# Reshaping a minibinder against a VCBS repeat-containing protein

The target, a bacterial VCBS repeat-containing protein: MFSLGIDRALWHIWQEKPHAGPWSSWASLGGVLTSSPSSVDNSDGRLEVFARGTDNALWHIWQDKPHAGPWSSWTSLGGGITSDPAVFDNSDGRPEVFARGTDNALWHIWQEEPHAAPWSGWASLGGQITSDP

The starting minibinder, 74 residues long: LKERLFKAIREFFSKQPEKYKEGEKKLLEALEELFEKNGSVTPAEVFQAFLKKVPDADIKMAIEFIRMLYKVMQ

Co-folded model of the target and the binder:
């Protein structure tokens, strides 16, 4: 489970054992986030978290191994987003992130292959979304 | 496909504020016309219709809608 701390860092808590067991204490994964985080469980078992940074770009951090740390460094995926990002895993195991751009259109970016490093470029899905929750 | 899509859209809007009921009606009418004209619809066409018929949707609602489309139309 992931949350934005009052220090603007990403914080997380996890179960110590699969499907059961006590929850850990909260621990920081760092960063300076300007949005709520959005997380996905990759099909290979690595957790991955996306959030907007202070530069308004999309940033992400992930576990280096399935079901375990260590976590990567925060890495930029670029863009200029004006909403919280939302990630989900496509049926073929490629994560995809949606966010509103500076033009108020819906934009998305996705990983080109399951578990592979290259991400697409940002692409617009159009629209003029001026309302906020 | 059409029956599953329309059921999913109605279910989606059943969880939304009442102010979106007119938009839901207009969206379903637009999709009915597209099915009649083209025999099918693409996820892109459905999403564009949603944006046009529900112009006051916020970004969270729009993202939830396209996530629903991915599950239904995959």
């Amino acid at each position: 489970m992931f949350s934005l701390g009052i220090d603007r860092a990403l914080w997380h808590i996890w179960q110590e054992k699969p499907h059961a067991g006590p929850w850990s204490s909260w621990a920081s994964l760092g960063g300076v986030l300007t949005s709520s985080p959005s997380s996905v469980d990759n099909s290979d078992g690595r957790l991955e978290v996306f959030a907007r940074g202070t530069d308004n770009a999309l940033w992400h951090i992930w576990q280096d191994k399935p079901h375990a740390g260590p976590w990567s460094s925060w890495t930029s995926l670029g863009g200029g987003i004006t909403s919280d990002p939302a990630v989900f895993d496509n049926s073929d195991g490629r994560p995809e992130v949606f966010a509103r751009g500076t033009d108020n259109a819906l934009w998305h970016i996705w990983q080109e292959e399951p578990h592979a490093a290259p991400w697409s470029g940002w692409a617009s899905l159009g629209g003029q979304i001026t309302s906020d929750p | 496909l059409k029956e599953r899509l329309f059921k999913a859209i109605r279910e989606f809007f059943s969880k939304q504020p009442e102010k979106y009921k007119e938009g839901e009606k207009k969206l379903l009418e637009a999709l009915e016309e597209l099915f009649e004209k083209n025999g099918s619809v693409t996820p892109a066409e459905v999403f564009q219709a949603f944006l046009k018929k529900v112009p006051d949707a916020d970004i969270k609602m729009a993202i939830e809608f396209i996530r629903m489309l991915y599950k239904v139309m995959q």

The site combines exposed strand residues of the target, notably F88, F98 and L106, with a loop around I129. The binder covers it with helices 3 and 4 and the loop between them. Below, residues numbered up to 74 are the binder's, and higher numbers are the target's.

Every structure and outcome here is computed, and none is measured. Each candidate adds swaps to the template, the best design so far, and is compared with it.

## Helix 4 and its surroundings

Y70->M, in helix 4, is predicted to have a neutral influence on binding. Tyrosine hydrogen-bonds to target E96 and rests against E96 and F98. Methionine keeps only the F98 contact, so the hydrogen bond appears dispensable.

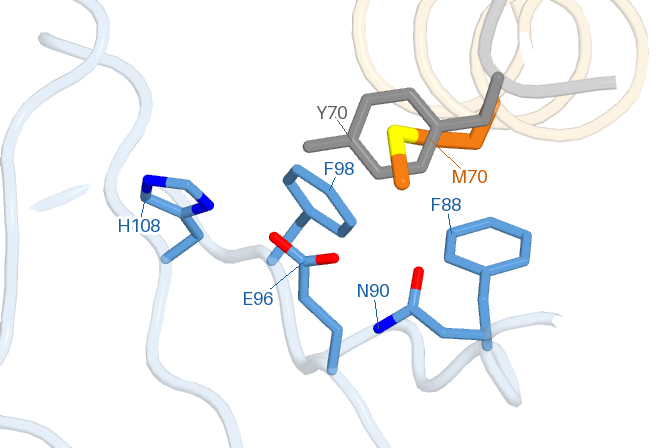
Y70->M beside target F88, E96 and F98, with the old side chain gray, the new one orange and target residues blue. In every panel, a dashed line is a polar contact in that particular model; the text follows the consensus of the predictions, so the two can differ.

Relative to the template, F47->K + K60->P + R67->K seems to disfavor complex formation. No reliable bound arrangement emerges. Putting a charge where F47 meets target L106 could be costly, as could proline in helix 4 or losing arginine's contact with F88.

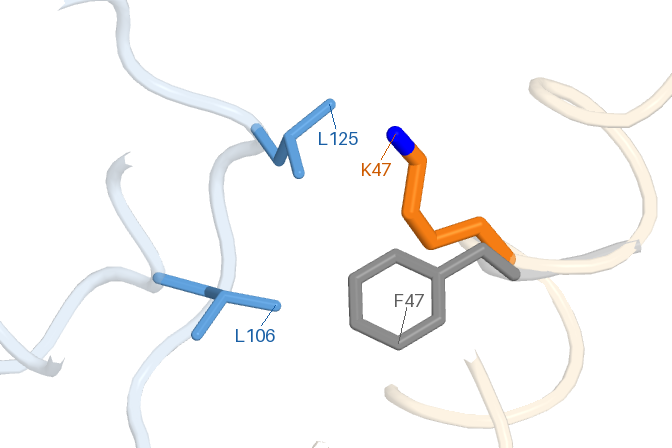
F47->K, laid onto the template's pose, near target L106 and L125.

Carrying D58->E, the binder is predicted to be about unchanged in binding. The longer loop residue leaves target S131, D132 and P133 and only grazes I129. New contacts from L51 to G126 and from I59 to L106 may compensate.

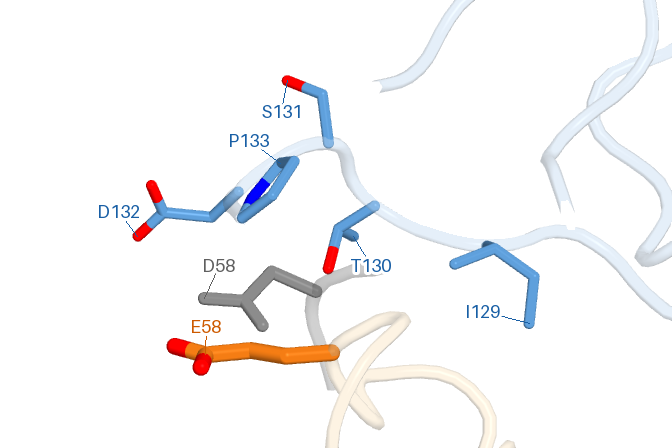
D58->E beside the target stretch from I129 to P133.

I59->P + Y70->M is predicted to disfavor binding, and the model cannot place the binder with confidence. Since methionine alone is tolerated, suspicion falls on proline, which replaces the isoleucine touching target R100 and I129 and removes a backbone NH.

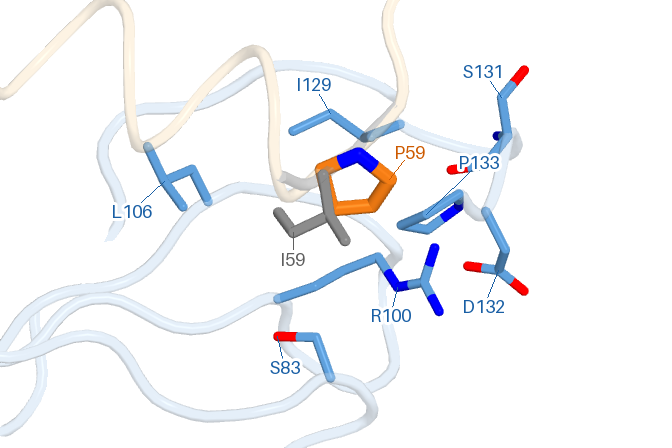
I59->P, laid onto the template's pose, near target R100 and I129.

Against the template, I66->A + Y70->W seems to disfavor the complex, whose geometry becomes uncertain. Both original residues lean on target F98. Alanine may leave a hollow there or tryptophan may fit awkwardly, but their effects cannot be separated.

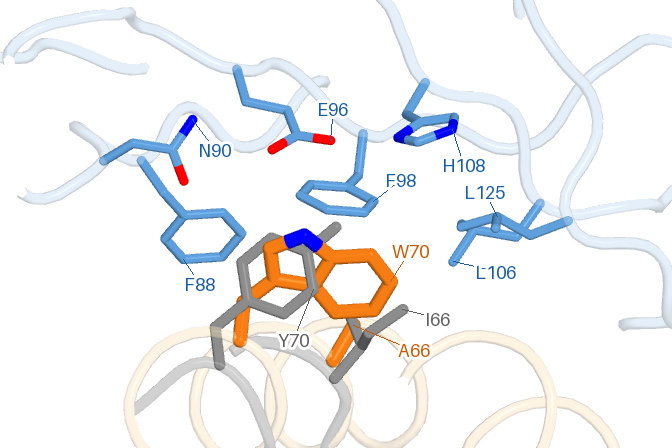
I66->A + Y70->W around target F88, E96 and F98.

With D58->S + I59->Y, the binder is improved in predicted binding and becomes the template. The pose shifts. Y59 lies against target S83, D84, A99, L106 and I129, and its hydroxyl hydrogen-bonds to the backbone of D84 and F98. Its own backbone bonds to T130 and D132, and binder A57 pairs with T130. S58 makes only light contact, though it removes a negative charge near D132. Tyrosine looks like the main contributor, but the swaps are not tested apart.

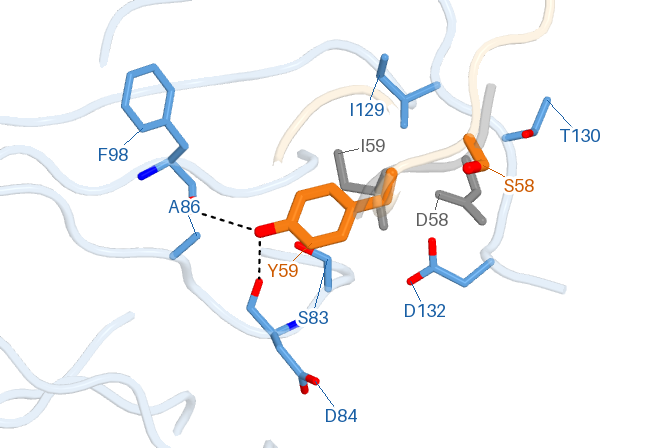
D58->S + I59->Y among target S83, D84, F98, I129 and T130.

## The side chains along helix 4

Y59->F + I63->T strongly disfavors binding in the prediction, leaving no dependable pose. Phenylalanine lacks the hydroxyl that reaches the target backbone, while threonine offers less nonpolar surface than I63 to target A86 and F88. Either loss could matter.

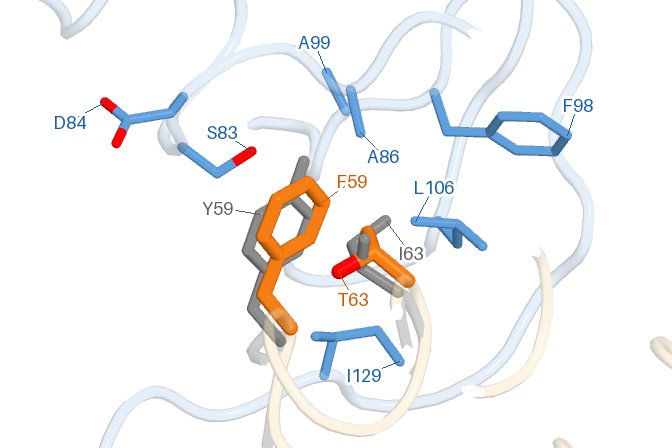
Y59->F + I63->T near target D84, A86 and F98.

Relative to the template, A62->V + Y70->S seems to leave complex formation unaffected. Valine settles against target L106 and I129, where alanine just brushes I129. Serine gives up tyrosine's contacts with F88, N90, E96 and F98. A gain may be offsetting a loss, and neither swap is carried forward.

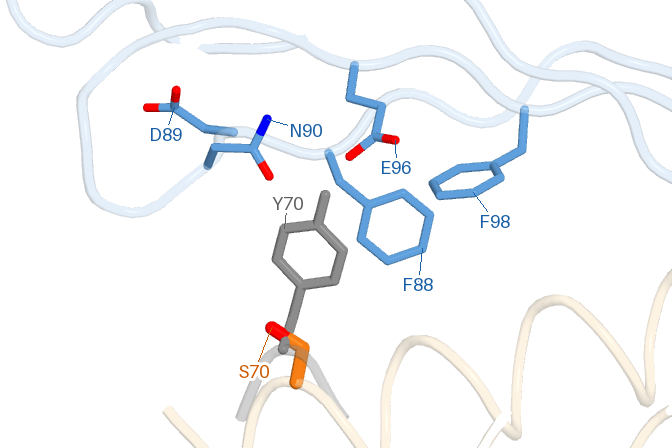
Y70->S facing target F88, N90, E96 and F98.

Carrying F47->Y + Y59->D, the binder is severely impaired in predicted binding and has no trustworthy placement. Aspartate cannot fill the space of Y59 and would bring negative charge toward target D84 and D132. Position 47 also acquires a hydroxyl beside nonpolar L106 and L125.

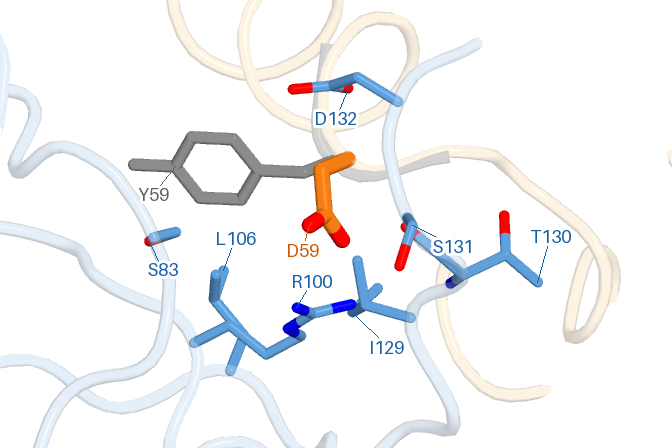
Y59->D, laid onto the template's pose, near target S83, I129 and D132.

Y70->F is predicted to favor binding and joins the template. The ring stays against target F88, N90 and F98 and now touches D89, while the hydrogen bonds to N90 and E96 disappear. Those bonds probably do not repay the cost of stripping water from the hydroxyl.

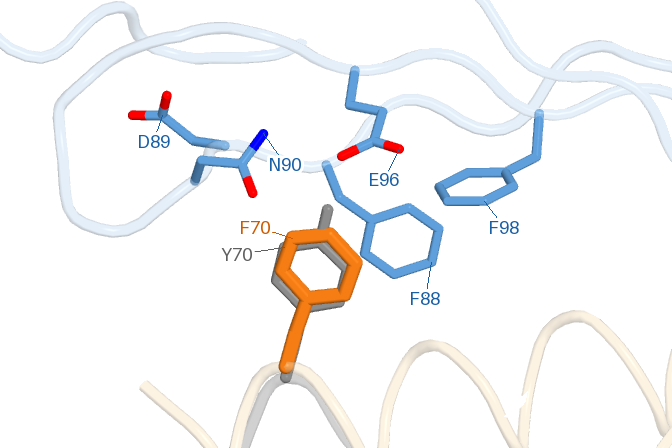
Y70->F beside target F88, D89, N90 and F98.

Y59->S + R67->L seems to strongly disfavor complex formation, and the binder's position becomes unclear. Serine has a hydroxyl but is probably too short to reach the target backbone as tyrosine does. Replacing R67, which lies on target F88, may add to the damage.

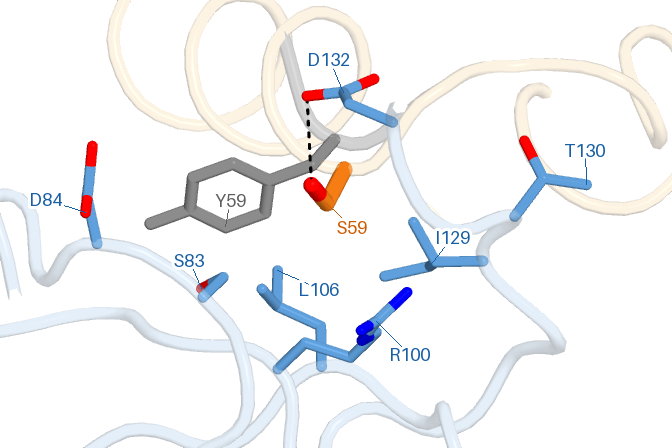
Y59->S near target S83, D84 and I129.

## The surface around target L106 and L125

With F47->L + A62->V, the binder is greatly improved in predicted binding, and both swaps enter the template. In helix 3, leucine preserves the contacts with target L106 and L125. Valine again reaches L106 and I129, and binder L51 gains L106 as Y59 leaves it. These branched side chains plausibly fit the nonpolar patch more snugly together, though neither can take sole credit.

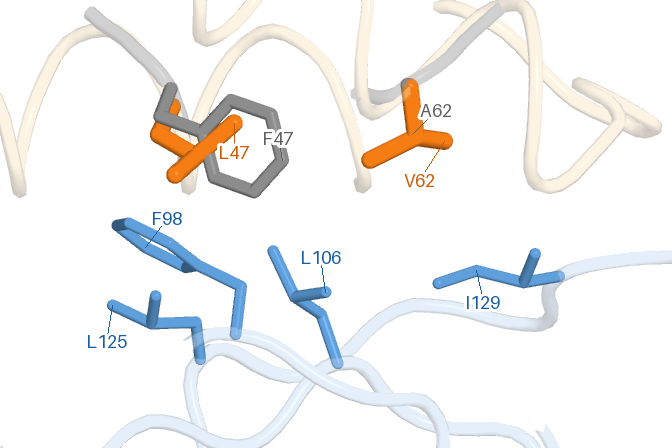
F47->L + A62->V against target F98, L106, L125 and I129.

L51->E + F70->W has a neutral predicted influence on binding, so the template stands. Glutamate keeps leucine's contacts with target L106, L125 and I129 and adds G126 and G127. Tryptophan still covers F88 and F98 and hydrogen-bonds to the backbone of D89, which may offset any cost of the new charge.

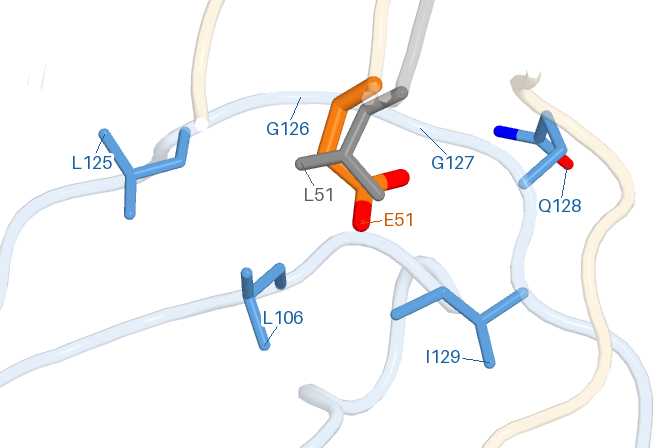
L51->E along target L106, L125, G126, G127 and I129.

Relative to the template, L51->H + F70->L seems to disfavor the complex heavily. Histidine bonds to the backbone of target G126 but leaves L125, and binder L47 loses both L106 and L125. At position 70, leucine retains only F88. Nonpolar contact thins in both places, a likely cause.

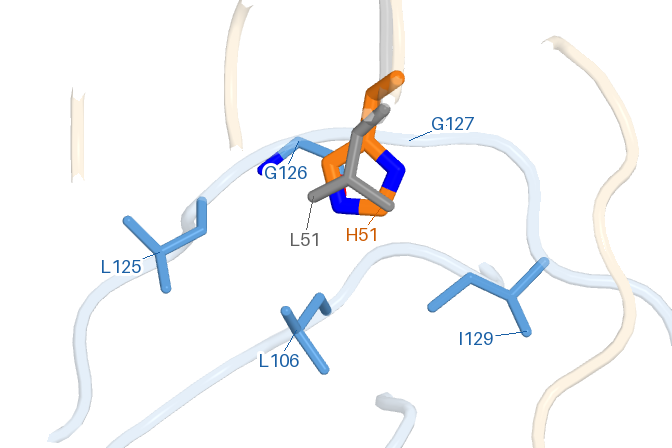
L51->H near target L106, L125, G126 and I129.

Carrying K60->E + I66->N, the binder is sharply impaired in predicted binding. Glutamate puts a like charge close to target D132, and the bond from Y59's backbone to D132 is lost. Asparagine still touches F88 and F98, but sets a polar amide against their rings. Both changes are plausible liabilities.

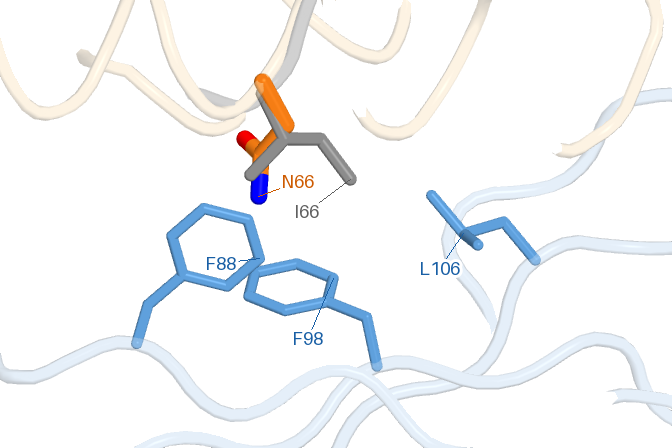
I66->N beside target F88, F98 and L106.

L51->Q on its own is predicted to disfavor binding. Glutamine gains a hydrogen bond to the backbone of target G126 but loses I129, while binder L47 slips off L106 and A57 loses a bond to T130. Keeping I129 may help, as the glutamate candidate does, although the histidine candidate suggests that this is not sufficient.

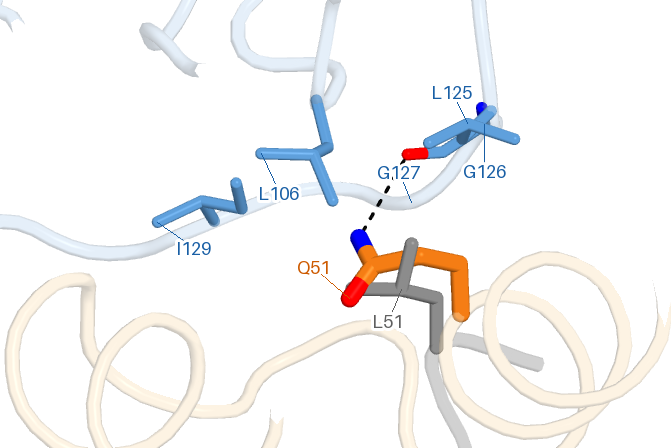
L51->Q near target L106, G126 and I129.

Against the template, L51->R + A57->G seems to disfavor complex formation markedly. Arginine also trades target I129 for a bond to G126, and binder Y59 loses its backbone pairing with T130. Glycine keeps the bonds that A57 makes to T130, but may loosen the loop.

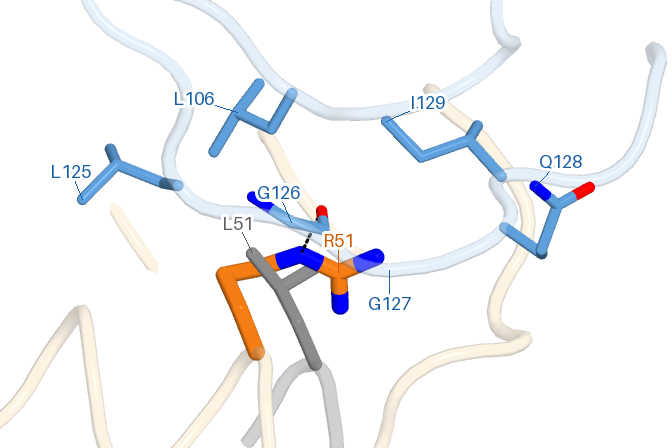
L51->R beside target L106, L125, G126 and I129.

## The edges of the interface

With P43->K + L69->V + Q74->N, the binder is improved in predicted binding and becomes the template. Lysine in helix 3 hydrogen-bonds to target N90, where proline has no lasting contact. At the chain's end, asparagine gives up glutamine's bonds to the N90 and S91 side chains, keeps the S91 backbone and adds that of D89. Position 69 has no steady contact before or after. Better pairing with this polar edge may explain the gain, but no swap is isolated.

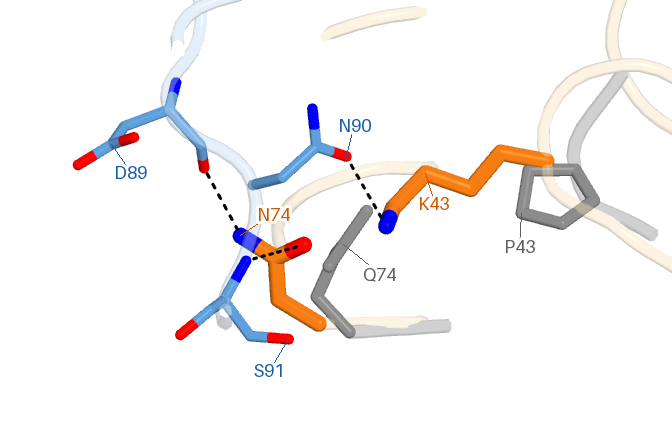
P43->K + Q74->N around target D89, N90 and S91.

L51->Q + S58->D + N74->Q is predicted to disfavor binding and is not kept. Glutamine 51 again loses target I129, aspartate returns a negative charge to the loop facing D132, and glutamine 74 lets go of D89. Since L51->Q is unfavorable alone, it probably accounts for part of the decline.

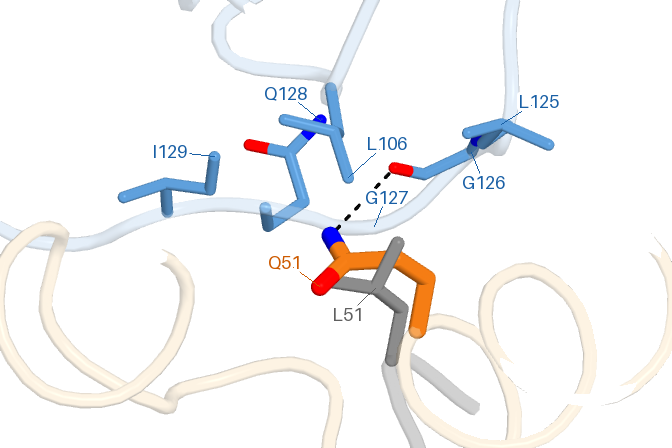
L51->Q near target L106, L125, G126 and I129.

## What this target asks of a binder

The best design carries P43->K + F47->L + D58->S + I59->Y + A62->V + L69->V + Y70->F + Q74->N. Its modelled interface is confident, and its predicted binding is far better than that of the starting design.

Its sequence: LKERLFKAIREFFSKQPEKYKEGEKKLLEALEELFEKNGSVTKAEVLQAFLKKVPDASYKMVIEFIRMVFKVMN

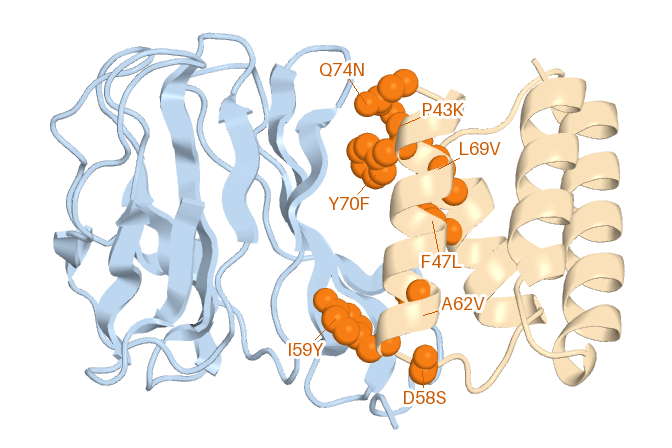
The final complex, with the target pale blue, the binder pale orange and side chains that differ from the start as orange spheres.

The predictions favor a nonpolar center, with binder L47, L51, V62 and I66 covering target F98, L106, L125 and I129, and I63 resting on A86. Phenylalanine is the preferred residue at position 70, over F88 and F98, although methionine and tryptophan are tolerated in some settings.

They also favor tyrosine at position 59, long enough to lie along target I129 while its hydroxyl reaches S83 and the backbone of D84. Around it, the binder's backbone from positions 56 to 60 bonds to T130 and D132. At the polar edge, K43 and N74 supply partners for D89, N90 and S91.

The predictions caution against replacing Y59, putting small or polar residues at positions 63 and 66, and placing glutamate at position 60 near target D132, though all these warnings come from combined swaps. They also discourage trading the nonpolar contacts of L51 for a hydrogen bond to target G126, since every candidate that forms this bond is predicted to bind less well.